The target is a bacterial DUF1801 domain-containing protein.

Target sequence: MDAFMMGLTEKEEAIISRLANSALDLSRDIREDVKWNALCYFKGDCAFVGIMPYKKYISVIFDRGVELDDTDNVLEGKGHTMRHIKIRCLEDLKEKNIGSYIAQSYELKEID

Starting minibinder sequence: MSPAEELEEYMRELIEEIRDDLDDPDKFEEYVEKVNEVNREMEELGNELTDEIEDLMIEVLSALSEMEKRVRRMLR

Backbone model:
Amino acid sequence: MDAFMMGLTEKEEAIISRLANSALDLSRDIREDVKWNALCYFKGDCAFVGIMPYKKYISVIFDRGVELDDTDNVLEGKGHTMRHIKIRCLEDLKEKNIGSYIAQSYELKEID
Amino acid sequence: MSPAEELEEYMRELIEEIRDDLDDPDKFEEYVEKVNEVNREMEELGNELTDEIEDLMIEVLSALSEMEKRVRRMLR
């Protein structure tokens, strides 16, 4: 956790802080941890959203992205079920409606 | 080959290897380490990072996530 946070630029930190709050505000029981170099938020054992910073954008990753309703046409990627949304600036958070995707992912029915 | 092209080829092979070994729990930690290495190499590419490598990374993570789920079921 500390190494992940210390590697962030001020711009990345501002964006990631907003993403973190959007995830954490959904429930008191959400756990935060670093997994496979991504900052992840867990509902039980399920990481419902992951955050991975790259030089040109922040990747917001949804393990079950194919199950989300992509009304804004912002989900990208060629994984079997995994998709991501690219966030390049603070304005993208609202313009790409990221909170809706995080909330949808949190609300997905748990699978055995 | 360029560093980006070498990484693309490595990532395509890694996806196939993970998918071939989905039911081999002894290899899971090895694949986690390989994926961490890919992530570090992507970071080193910087401005040379291509849309293709970004797409491949989502496929890599998807394959590793599928393997993790299978390993967890074996441990129940």

Nothing here has been assayed; the structures and all effects on binding are a model's predictions.

The first step is E17Q, in the binder's first helix, where Glu17 has no lasting contact with the target. Note on E17Q: predicted binding stays put. Gln17 makes no contact either, so the charge here seems unimportant. The starting design remains the parent sequence.

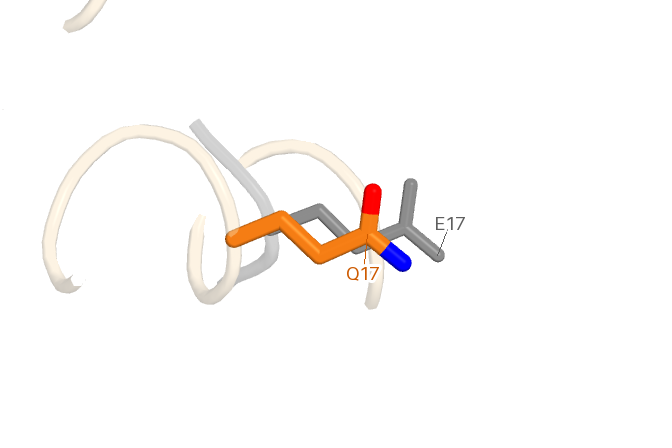
E17Q, with no target residue near enough to draw; close-ups show old side chains in gray, new ones in orange and target residues in blue. In every panel, a dashed line is a polar contact in that particular model; a bond that most other predictions lack is treated as absent in the text.

Next, I58V and E59Q come together in helix 3. Ile58 rests against the target's Gly77, Met82 and His84, and Glu59 against its Lys78. The variant's complex is predicted to hold less tightly than the parent's. The shorter Val58 no longer reaches Gly77, while Gln59 still meets Lys78 but without a complementary charge. Either change could be responsible, and neither is kept.

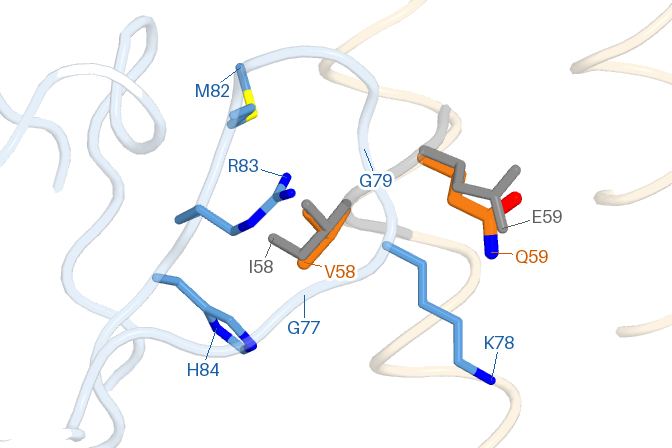
I58V and E59Q with target Gly77, Lys78, Met82 and His84.

E68W replaces a helix 3 glutamate that forms a salt bridge with target Lys35 and lies against target Trp36. The change is expected to weaken binding greatly. Trp68 still touches Trp36, but the bridge is gone, as is binder Ser62's hydrogen bond to the target's His80 backbone. Aromatic bulk appears a poor substitute for the charge pair.

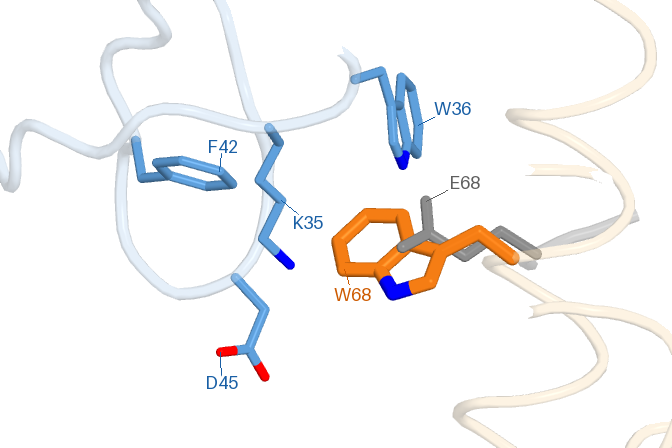
E68W with target Lys35 and Trp36.

N47Q lengthens a binder loop residue that only grazes target Lys56. Note on N47Q: computed binding holds about level. Gln47 brushes target Lys55 instead. Binder Asp55 loses its salt bridge to target Lys78, apparently at little cost. The parent sequence stands.

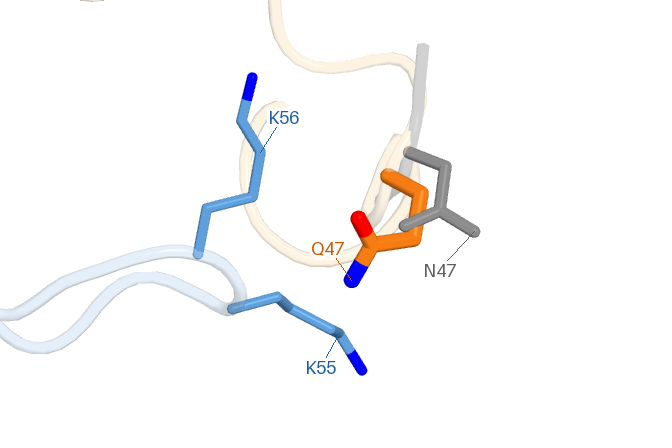
N47Q with target Lys55 and Lys56.

D51E alters a helix 3 aspartate that just skims target Lys86. The modelled complex binds more tightly than the parent's. Glu51 lies against the target's Tyr57 and forms salt bridges with its Lys86 and Arg88, so the extra methylene probably brings the charge within reach. Nearby, binder Glu54 gives up its bridge to Lys86, and binder Asp55 turns from target Lys78 to His84. This variant becomes the parent sequence.

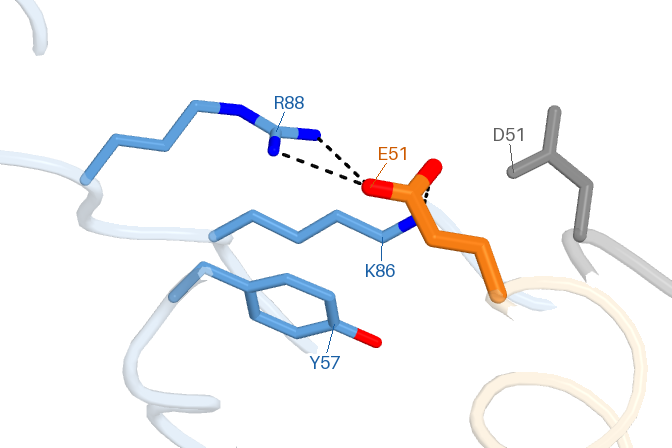
D51E with target Tyr57, Lys86 and Arg88.

L64W enlarges a helix 3 leucine that leans on target Trp36. It is expected to weaken binding sharply. Trp64 keeps that contact, and binder Val35 and Asn36 now meet Trp36 too, but binder Ser62 loses its hold on target Gly79 and His80. The large ring may shift how the binder sits.

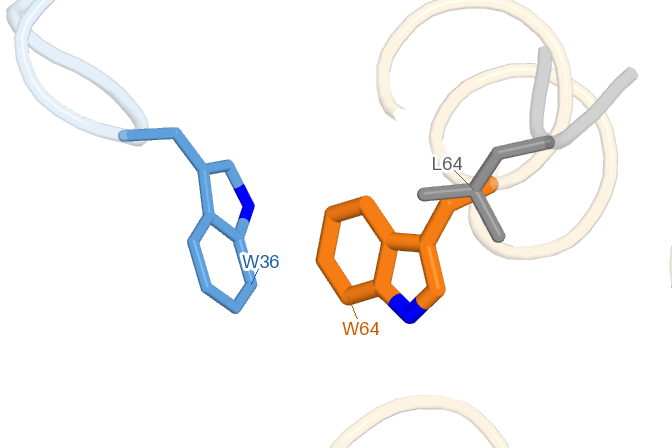
L64W with target Trp36.

D55G removes a helix 3 side chain that hydrogen-bonds to target His84 and pairs with target Lys86. Note on D55G: predicted binding goes far down. Gly55 makes no lasting contact, and binder Glu51 comes away from target Tyr57. Lost polar contacts and glycine's tendency to loosen helices may both contribute.

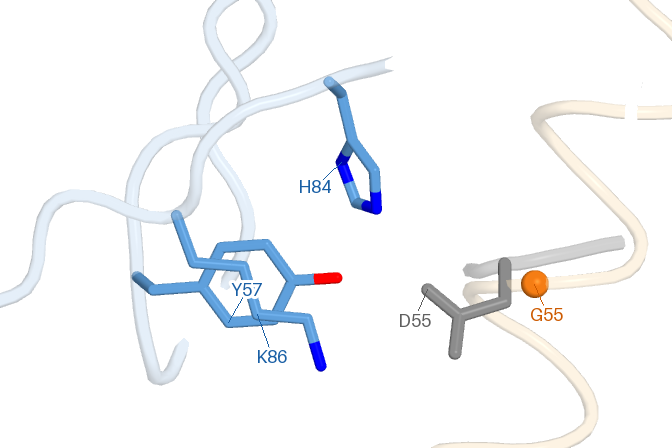
D55G with target Tyr57, His84 and Lys86.

E59R reverses the charge of the binder glutamate lying along target Lys78. The resulting complex is computed to be less tight than the parent's. Arg59 still touches Lys78, but the binder's hydrogen bonds from Asn47 to target Lys55 and from Asp55 to target His84 disappear. An acid probably suits the neighbouring lysine better, which also fits the earlier variant containing E59Q.

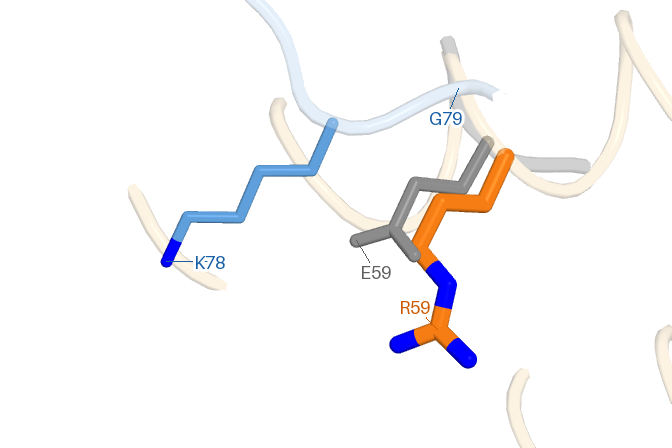
E59R with target Lys78 and Gly79.

D55N puts an amide in place of the binder aspartate that engages target His84 and Lys86. It is expected to weaken binding. Asn55 only brushes both residues, and binder Glu51 again leaves target Tyr57. Since a neutral side chain of similar size falls short, though by less than glycine, the charge itself likely matters.

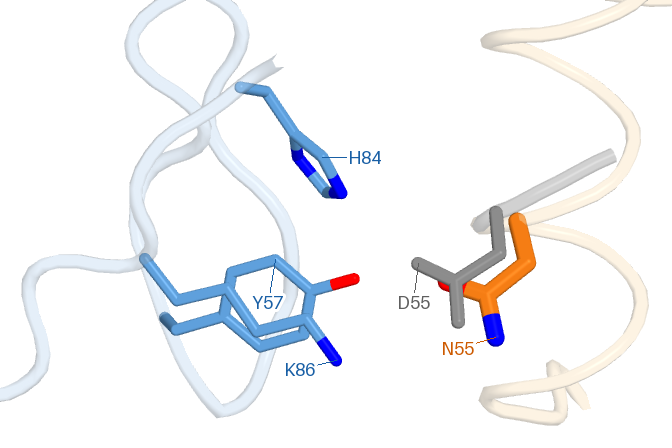
D55N with target Tyr57, His84 and Lys86.

The next step pairs N39F in helix 2 with T50S in a loop. Asn39 touches target Asn37, while Thr50 has no steady partner. Note on the pair: predicted binding goes up. Phe39 keeps the Asn37 contact and adds the target's Trp36 and Met52, hydrophobic neighbours well suited to a phenyl ring. Ser50 stays out of contact. The ring is the likelier cause, but neither change is tested alone. Both enter the parent sequence.

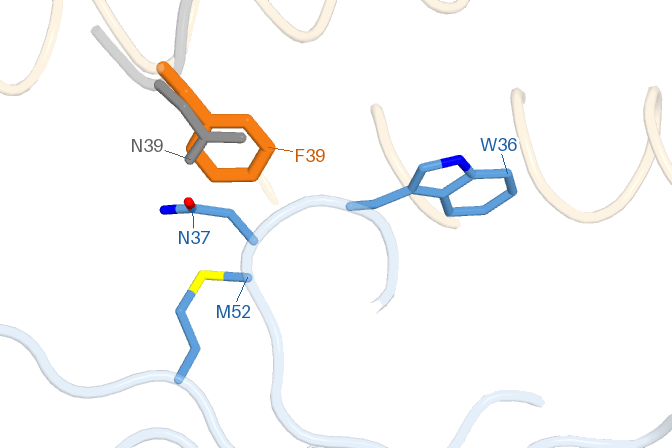
N39F with target Trp36, Asn37 and Met52.

E68A trims the binder glutamate that bridges to target Lys35 and rests on target Trp36. The modelled complex binds much less tightly than the parent's. Ala68 reaches neither residue, and binder Ser62 slips from target Gly79 and His80. With both small and large neutral replacements faring badly, the salt bridge looks like an anchor.

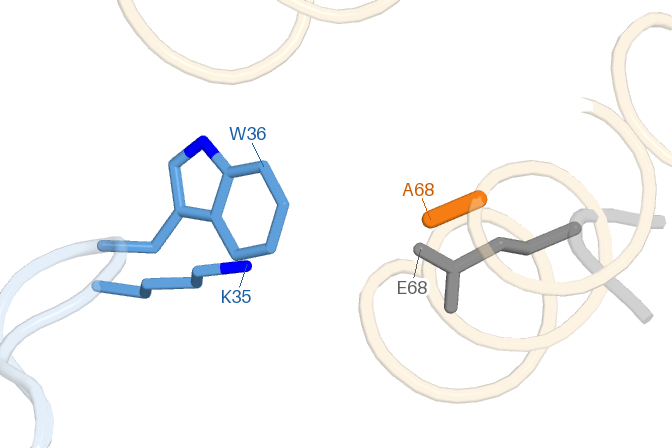
E68A with target Lys35 and Trp36.

S62D changes a helix 3 serine that touches target Gly79 and hydrogen-bonds to the backbone of the target's His80, Thr81 and Met82. It is expected to improve binding. Asp62 retains these contacts, adds a bond to the Thr81 side chain and nestles against His80 and Met82. A carboxylate plausibly suits this loop by accepting bonds from its backbone NH groups. Binder Arg19 also meets His80, while binder Asp55 loses its bond to target His84. S62D joins the parent sequence.

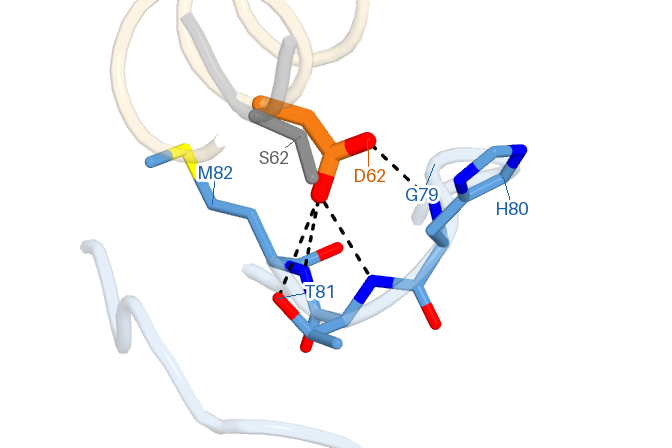
S62D with target Gly79, His80, Thr81 and Met82.

V32M alters a helix 2 valine that now only grazes target Trp36. Note on V32M: computed binding stays about the same. Met32 is just as marginal, so its length seems to add nothing, and the change is not carried forward.

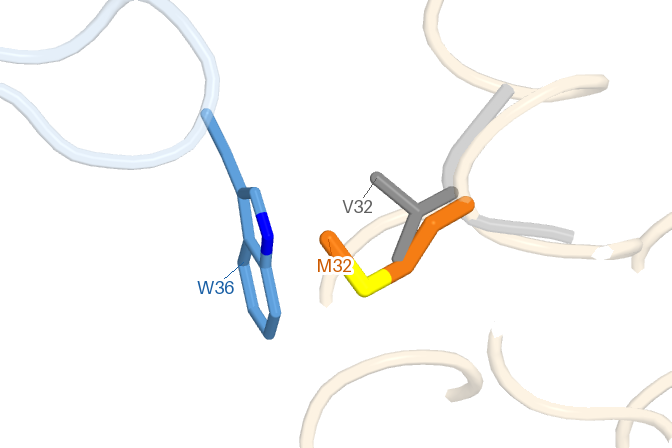
V32M with target Trp36.

V32K puts a charge at the same binder position, on the fringe of target Trp36. The complex is predicted to bind about as tightly as the parent's. Lys32 has no steady contact, suggesting that this position contributes little. Val32 stays.

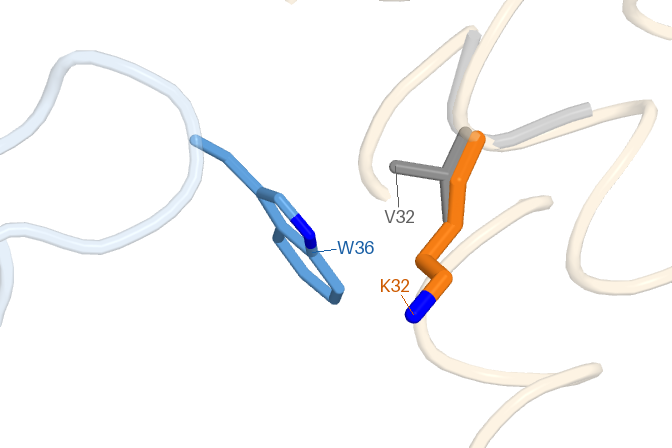
V32K with target Trp36.

R19S and D62L are made together. Arg19, in helix 1, touches and hydrogen-bonds to target His80, and Asp62 bonds to the target loop from His80 to Met82. The pair is expected to weaken binding severely. Ser19 loses contact, and Leu62, whose side chain cannot hydrogen-bond, touches only Met82. Binder Phe39 also leaves target Trp36. The lost loop bonds are a plausible cause, though the two changes are not separated.

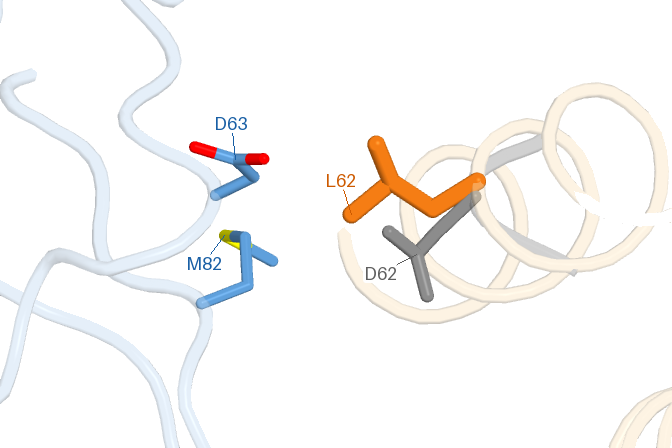
D62L with target Asp63 and Met82, the old binder laid onto the new pose.

N47M replaces the binder loop asparagine that hydrogen-bonds to target Lys55. Note on N47M: predicted binding hardly moves. Met47 merely skims the lysine, so that bond appears dispensable. The parent sequence is retained.

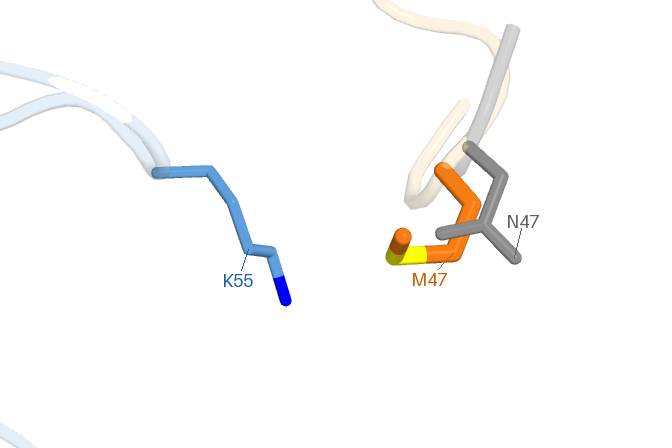
N47M with target Lys55.

R19Q changes only the binder arginine that lies against and bonds to target His80. The modelled complex is about as tight as the parent's. Gln19 has just a glancing contact with His80. Arg19 stays but seems optional, pointing toward D62L as the main cost in the earlier pair.

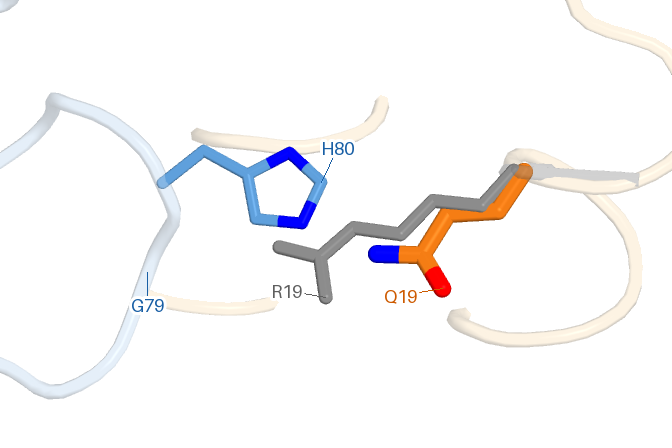
R19Q with target Gly79 and His80.

D62N and L64N alter the binder aspartate bonded to the target's His80–Met82 loop and the leucine resting on target Trp36. Together they are expected to weaken binding. Asn62 keeps the hydrogen bonds but lacks the charge and no longer lies against His80. Asn64 loses Trp36, as do binder Ser65 and Glu68. Either weaker loop bonding or lost hydrophobic cover could explain the result, and neither change is kept.

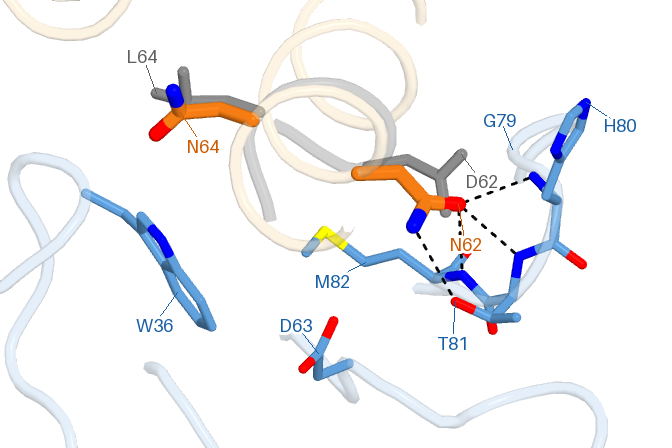
D62N and L64N with target Trp36, His80, Thr81 and Met82.

The best design carries N39F, T50S, D51E and S62D, and is predicted to bind far better than the start, with a confidently modelled interface.

Final sequence: MSPAEELEEYMRELIEEIRDDLDDPDKFEEYVEKVNEVFREMEELGNELSEEIEDLMIEVLDALSEMEKRVRRMLR

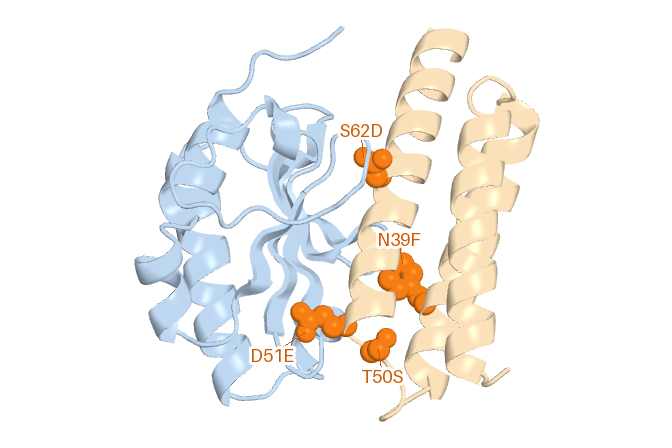
The final complex, with the target pale blue, the binder pale orange and side chains that differ from the start as orange spheres.

Against this target, the predictions favor well-placed acids along helix 3. Binder Glu51 has the length to reach target Lys86 and Arg88, Asp55 pairs with Lys86, Glu59 lies beside Lys78, and Glu68 bridges to Lys35. At binder position 62 they favor aspartate, which accepts hydrogen bonds from the target's His80–Met82 loop.

They also favor hydrophobic side chains of fitting size: binder Phe39 against target Trp36 and Met52, Leu64 against Trp36, and probably Ile58 against Met82 and His84. Binder positions 17, 19, 32 and 47 tolerate the single changes tried. The changes to avoid are removing the charge at binder position 55 or 68, reversing it at 59, placing tryptophan at 64 and, probably, putting a nonpolar side chain at 62.